# Side-chain swaps in a minibinder for gamma-glutamylcyclotransferase

The target is a bacterial gamma-glutamylcyclotransferase.

Target sequence: MLYFGYCTLLDVAEMARFCPGAKPAGVAQLTGYQLCFSRYQSDPTGGSCDIVARPGHRMWGLLYEMIPAEYDELDRLAGVDKGHLARIDILVTLADGRRLAVTTYQNPGPAGPFTPTPAYCEPILRGAQAIELPATYIAELNEIIAAHGVSQS

Starting binder sequence: MSLDEMVKNATTEEEKKKAIKETLKKYGIDVTVKEESEQKIFNENGNLLASLVYTASMNKFVFDFGGKVFVISKKQLQKLLKQ

A model of the two together, with the target as the first chain:
Amino acid sequence: MLYFGYCTLLDVAEMARFCPGAKPAGVAQLTGYQLCFSRYQSDPTGGSCDIVARPGHRMWGLLYEMIPAEYDELDRLAGVDKGHLARIDILVTLADGRRLAVTTYQNPGPAGPFTPTPAYCEPILRGAQAIELPATYIAELNEIIAAHGVSQS
Amino acid sequence: MSLDEMVKNATTEEEKKKAIKETLKKYGIDVTVKEESEQKIFNENGNLLASLVYTASMNKFVFDFGGKVFVISKKQLQKLLKQ
Repeated sequence: MLYFGYCTLLDVAEMARFCPGAKPAGVAQLTGYQLCFSRYQSDPTGGSCDIVARPGHRMWGLLYEMIPAEYDELDRLAGVDKGHLARIDILVTLADGRRLAVTTYQNPGPAGPFTPTPAYCEPILRGAQAIELPATYIAELNEIIAAHGVSQS
Repeated sequence: MSLDEMVKNATTEEEKKKAIKETLKKYGIDVTVKEESEQKIFNENGNLLASLVYTASMNKFVFDFGGKVFVISKKQLQKLLKQ
């Protein structure tokens, strides 16, 4: 089973805390989507990373090989039972140009933009750097984080 | 309704399944593959109509109609074709 990690689970150490058996399976791109941060419909005081359909954009992420028990734990982390995020199927492109159907999470009913804490964003940026995502994408991540109101004053 | 219109207008799961079924019937595509594969479907004019991606570890097919993506499990697809 393949999972596309695009948020805090870009950090392999972070994934190992929750699913120690999950195996990194290479970087991939998701075309036609952009990273955002959105509030949960069921709990709009909370939120997380999300993805939004955006023609002309793309996202980078890290694929993980997982067993069903690890995926059940990931569902719990994503708050699937609380309606925070839902599993979706997507088409990603590998570095060699092959395309794969994989699974990820998306907010099924965003209640508006969410301002993450700097601590929430730390594993996103740390992970992206450690797996050597393009510098232009890391710059884009920083721009998205700033645009979601991470404090500068 | 033409196949192109059927694909363009498909929004519900049943409409997507119908578009998939009609495409496979028209072009006779092999869905019994067991390994990772990408099959390209060309129309009568030789233009790319769709790509059919099979991901074995997920047991899923993706139909990519020029960026419009429909996902269906291999089991569901084989059941759909037996109707």

Every structure and outcome here is a computed view of the interface, and none has been measured in a lab.

## 1. Y27F and S51T

The first variant pairs Y27F in the binder's second helix with S51T in its second strand. Y27 has no lasting contact with the target, while S51 just grazes target R99. With both swaps applied, predicted binding is reduced.

The variant cannot be placed reliably on the target, so its contacts are unknown and neither swap can be singled out. The starting design remains the incumbent, the best design so far and the base for the next variant.

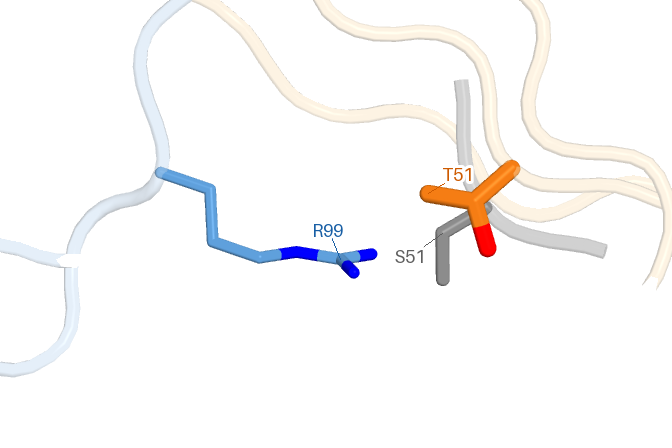
S51T beside target R99, with the old side chain in gray, the new one in orange and the target in blue. The close-ups each come from a single predicted structure, whose polar contacts are dashed; a bond that most other predictions lack is treated as absent in the text.

## 2. K34E and S51T

S51T now comes with K34E, which reverses the charge of a binder loop residue that has no regular target partner. According to the prediction, the pair makes the binder worse at holding the target.

Again no dependable pose emerges, and both swaps are dropped. Threonine's extra methyl group may fit poorly near target R99, though S51T is not tested alone.

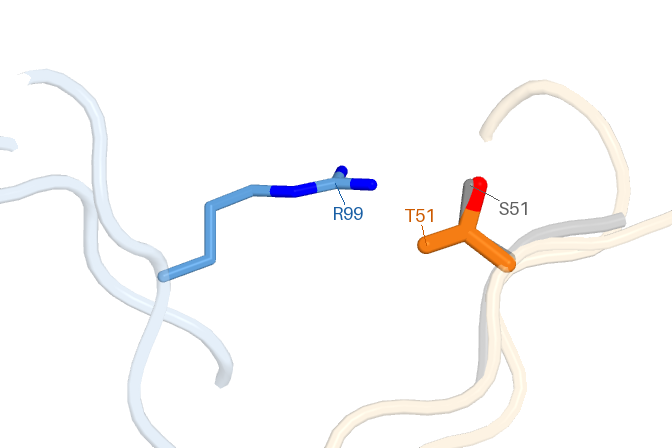
The S51T swap of this variant, next to target R99.

## 3. E36T and E38Q

E36T and E38Q each remove a negative charge from the binder. E36, in a loop, brushes target L100, and E38, on the first strand, forms a salt bridge with target R99. Following these swaps, the binder is expected to bind less tightly than the incumbent.

Its position on the target is uncertain. Glutamine can hydrogen bond but cannot form a salt bridge, a plausible cost, although E36T may also contribute.

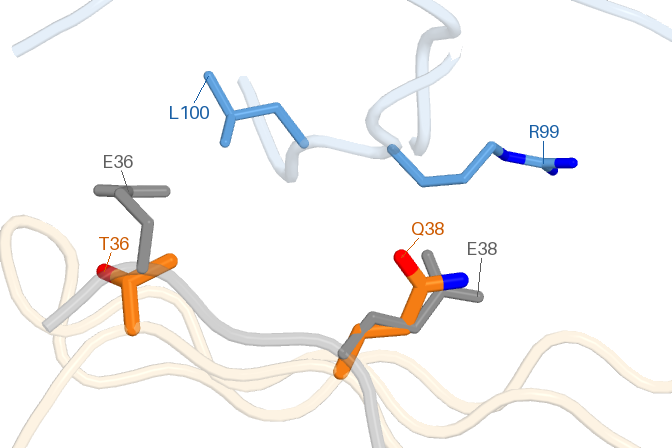
E38Q and E36T with target R99 and L100.

## 4. M58Y

M58Y puts an aromatic ring in a binder loop, where methionine nestles against target M1, L2 and V102. Following the swap, the modelled complex shows impaired binding.

No trustworthy contacts can be read for the tyrosine. A flexible methionine probably adapts to this nonpolar patch better than a rigid ring does, and the incumbent keeps it.

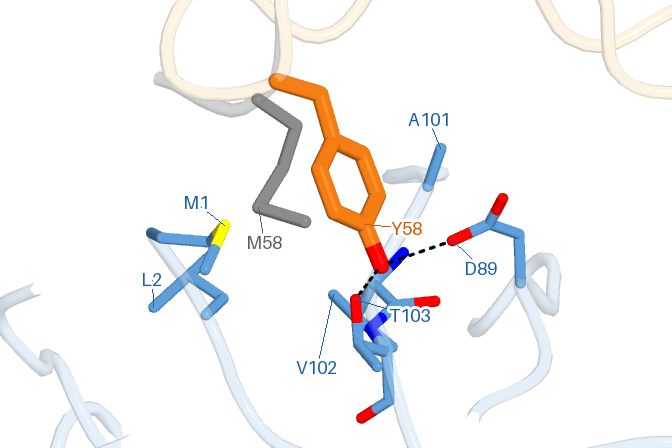
M58Y among target M1, L2, D89, A101, V102 and T103.

## 5. E36Y and V53Y

E36Y replaces the binder glutamate that skims target L100. V53Y replaces a second-strand valine that rests on target L91 and R99. Their computed effect is to reduce target engagement relative to the incumbent.

The variant finds no well-defined pose and is set aside. Tyrosine may be too large for the valine's space, but the two swaps cannot be separated here.

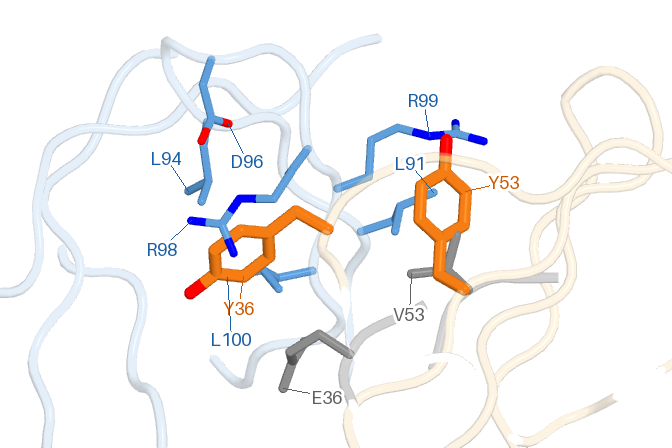
V53Y and E36Y laid onto the incumbent's pose, with target L91, L94, D96, R98, R99 and L100.

## 6. K60V

Binder K60, on the third strand, lies against target D89 and forms a salt bridge with it. K60V substitutes a short, nonpolar side chain. The sequence containing it is predicted to bind more loosely.

The new interface is unresolved. Valine generally suits strands, but it has neither lysine's reach nor its charge, which likely matter more here.

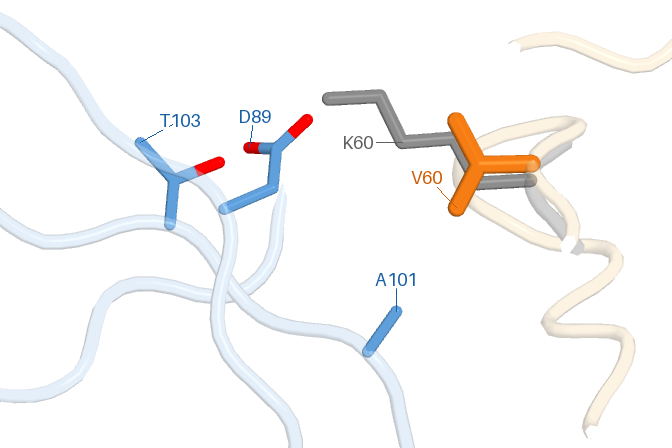
K60V with target D89, A101 and T103.

## 7. D64N

D64N turns a third-strand acid into an amide of similar size. Binder D64 touches target L91 and R99 and makes a salt bridge with the arginine. With the swap applied, modelled binding is reduced.

The asparagine's contacts cannot be assigned with confidence. Because the shape hardly changes, the lost negative charge opposite target R99 is the likeliest cause.

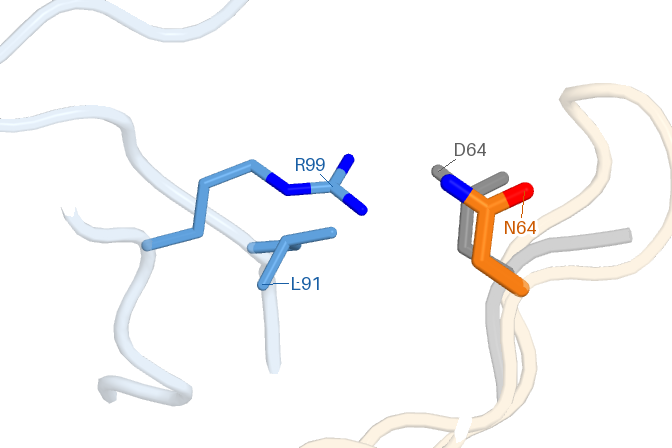
D64N superimposed on the incumbent's pose, beside target L91 and R99.

## 8. V53F

V53F changes only the binder valine that sits against target L91 and R99. According to the prediction, it weakens the binder's hold on the target.

No convincing pose results. Phenylalanine is still hydrophobic, so size or shape is the probable trouble, a reading that also fits the variant with V53Y.

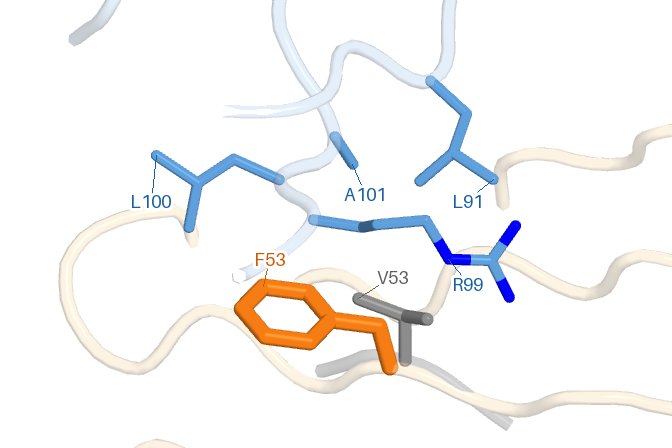
V53F laid onto the incumbent's pose, with target L91, R99, L100 and A101.

## 9. E38G and S51M

E38G removes a binder side chain that pairs with the charge of target R99, while S51M lengthens one that only just reaches the same arginine. Following these swaps, the binder is expected to bind less tightly.

The complex is too uncertain to show new contacts. The missing charge, glycine's flexibility within a strand and methionine's bulk could each play a part.

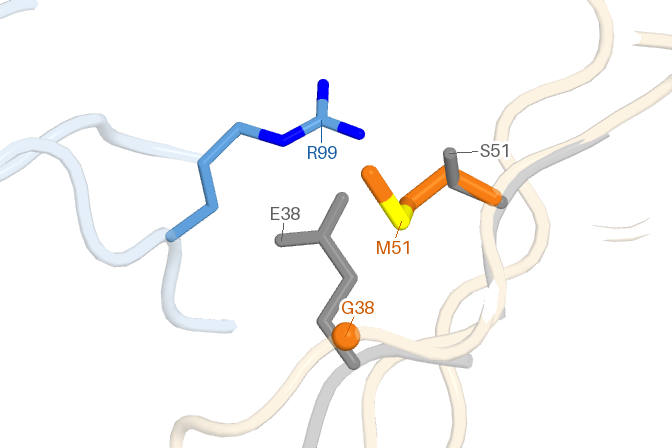
S51M and E38G overlaid on the incumbent's pose, near target R99.

## 10. K60R

K60R keeps the positive charge that binder K60 offers target D89, but spreads it over a broader group. Following the swap, the computed complex shows impaired binding.

There is no reliable pose in which to check the salt bridge. Taken with K60V, this suggests that the site favors lysine's shape as well as its charge.

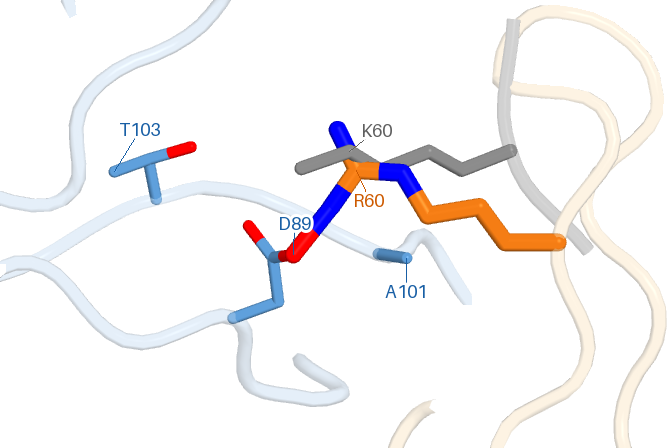
K60R with target D89, A101 and T103.

## 11. E38L

E38L, made alone, puts a hydrophobic side chain where binder E38 forms its salt bridge with target R99. The predicted effect on target engagement is a reduction, so the starting design is still the incumbent.

The leucine's placement is uncertain. Glutamine, glycine and leucine all remove the charge at this position, and this isolated swap is the best evidence that the charge matters.

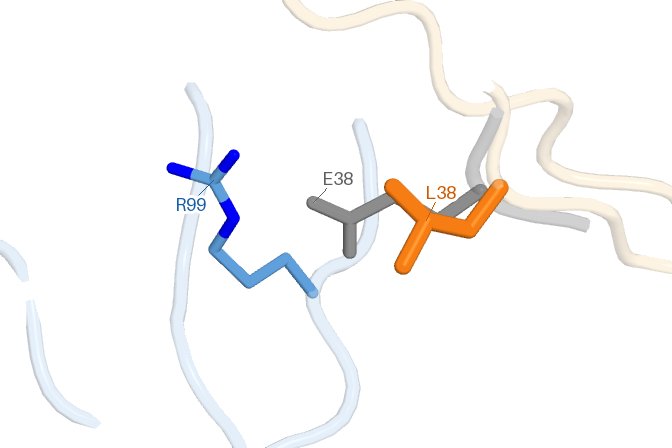
E38L laid onto the incumbent's pose, beside target R99.

## 12. S57K

S57K places a long, positive side chain in a binder loop, where serine makes only glancing contact with target M1 and L2. The sequence containing it is predicted to bind far more tightly.

K57 lies against target L2 and forms a salt bridge with target E65. Lysine seems to serve twice over: its carbon chain covers a nonpolar neighbor, and its tip meets an acid beyond serine's reach. This variant becomes the incumbent.

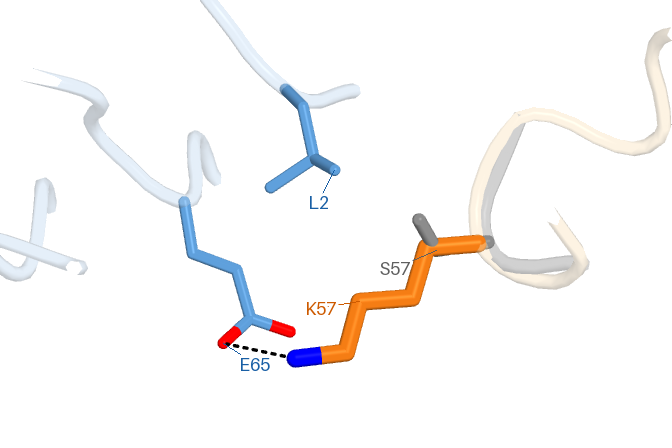
S57K with target L2 and E65.

## 13. S51Q

On the binder that now carries K57, S51Q lengthens the second-strand serine at the fringe of target R99. With the swap applied, predicted binding is greatly reduced.

The variant has no secure placement. Threonine, methionine and glutamine are all larger than serine, so limited room would explain every result at this position, though only glutamine is tested alone.

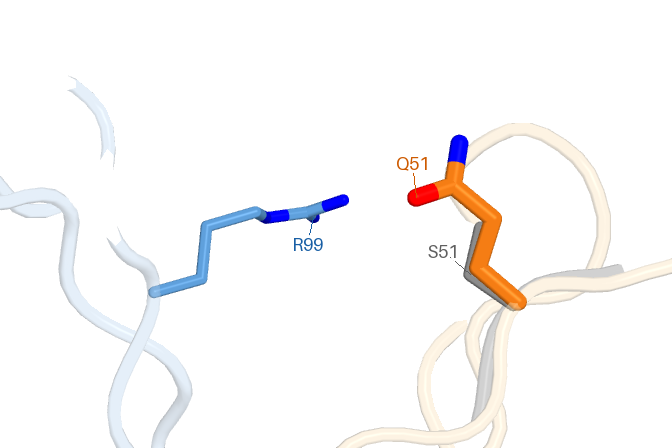
S51Q beside target R99.

## 14. Q39D

Q39D adds a negative charge to the binder's first strand, at a residue with no consistent target contact. According to the prediction, it makes the binder much worse at holding the target.

The pose becomes doubtful, and the contacts do not explain why. Aspartate is generally a poor strand former and might unsettle the strand that carries binder E38.

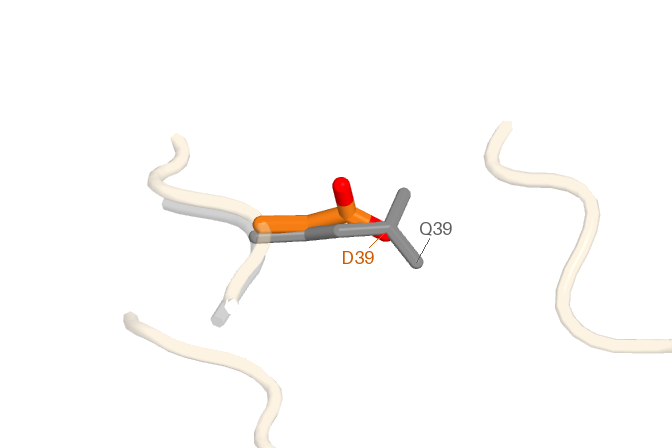
Q39D laid onto the incumbent's pose, with no target residue near enough to draw.

## 15. M58R and K60R

M58R replaces the binder methionine that, in the incumbent, covers target M1, L2, V102 and T103. K60R replaces the lysine paired with target D89. Following both swaps, the binder is expected to bind far less tightly.

Neither arginine can be located with confidence, and neither is kept. K60R is unfavorable alone in variant 10, so this loss cannot be assigned to M58R by itself.

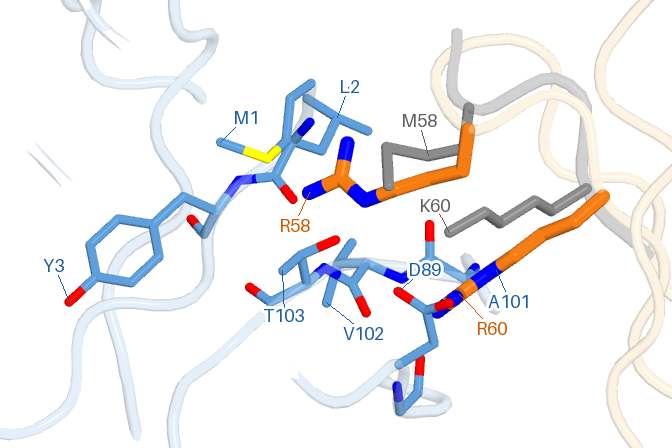
M58R and K60R overlaid on the incumbent's pose, with target residues including M1, L2, D89, V102 and T103.

## 16. V62A

V62A trims a valine on the binder's third strand that presses against target L91 and A101. Following the swap, the modelled complex shows greatly improved binding.

A62 still touches target L91 but no longer A101, and binder D64 also loses its contact with L91. These losses do not account for the gain; perhaps the smaller side chain relieves crowding and lets the surfaces settle together. The new incumbent carries S57K and V62A.

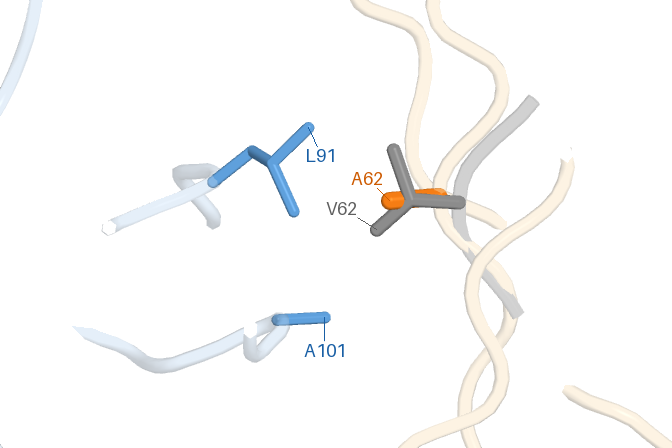
V62A with target L91 and A101.

## 17. M58R

M58R now comes alone, replacing the binder methionine that lies over target M1, L2, V102 and T103. Its computed effect is to reduce target engagement relative to the incumbent.

R58 forms a salt bridge with target D89 and a hydrogen bond with T103. It also rests on target A101 and V102 and hydrogen bonds to their backbone. However, it leaves target M1 and L2, and binder K57 loses its own contact with L2. The added polar bonds apparently do not repay the lost nonpolar packing. As with M58Y, methionine seems the better fit, and it stays.

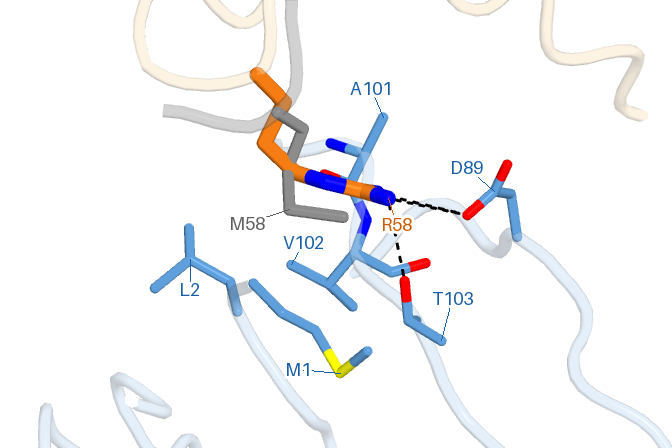
M58R among target M1, L2, D89, A101, V102 and T103.

## 18. A56P and F70L

A56P sits in the binder loop just before K57, and F70L is on the fourth strand. Neither original residue keeps up a contact with the target. The sequence containing both swaps is predicted to bind more tightly, and it becomes the incumbent.

P56 and L70 have no regular target partners either, but contacts change elsewhere. Binder E36 gains a salt bridge with target R98 and settles against L100, while binder D64 regains its contact with target L91. Proline may stiffen the loop, or leucine may adjust the binder's internal packing; the effect looks indirect, and neither swap can take the credit alone.

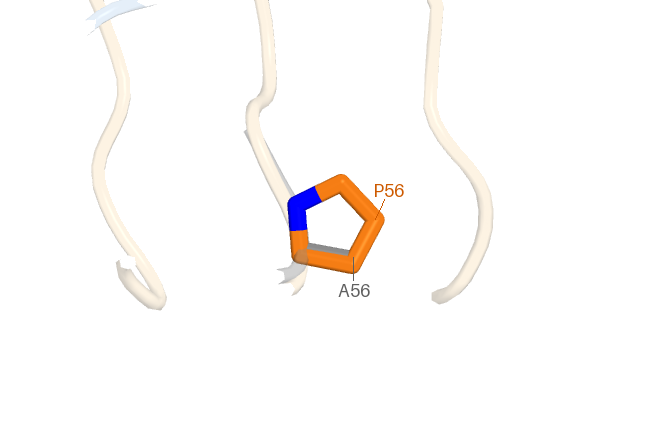
A56P, with no target residue close enough to draw.

## What this target wants from a binder

The best design overall carries A56P, S57K, V62A and F70L. It is predicted to bind far better than the start, with a confidently modelled interface.

Final binder sequence: MSLDEMVKNATTEEEKKKAIKETLKKYGIDVTVKEESEQKIFNENGNLLASLVYTPKMNKFAFDFGGKVLVISKKQLQKLLKQ

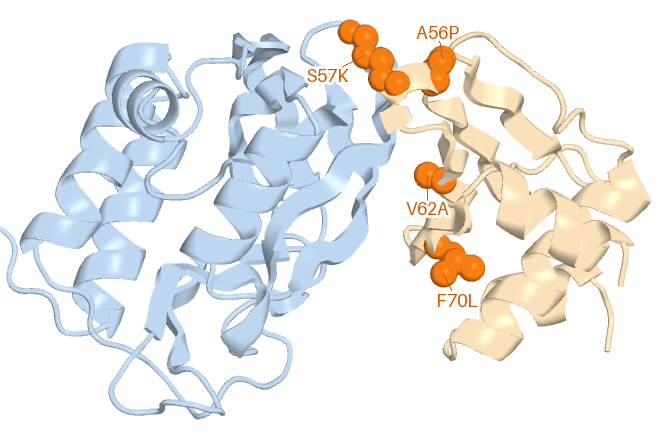
The whole final complex, with the target in pale blue, the binder in pale orange and the side chains that differ from the start as orange spheres.

The predictions favor compact nonpolar side chains against the target's strands. Binder V53, A62 and V69 gather on target L91, and binder V71 meets target D89 and I90. Binder T55 lies against target L100 and A101 and hydrogen bonds to the backbone of A101. Of these binder positions only 53 and 62 are varied: valine does better than an aromatic ring at 53, and alanine much better than valine at 62.

Around that center, the predictions favor matched charges. Binder E38 and D64 pair with target R99, binder E36 with target R98, binder K57 with target E65, and binder K60 with target D89. Binder position 58 does best with a flexible, nonpolar methionine over target M1, L2, V102 and T103. Binder P56 and L70 are favored as a pair, without steady target contacts of their own.

In the binder, the predictions argue against neutralizing E38 or D64, enlarging S51 or V53, placing aspartate at 39, or replacing M58 with tyrosine or arginine. They also disfavor exchanging K60 for valine, or even for the similarly charged arginine. On this surface, side chains that fit appear to matter more than added polar bonds.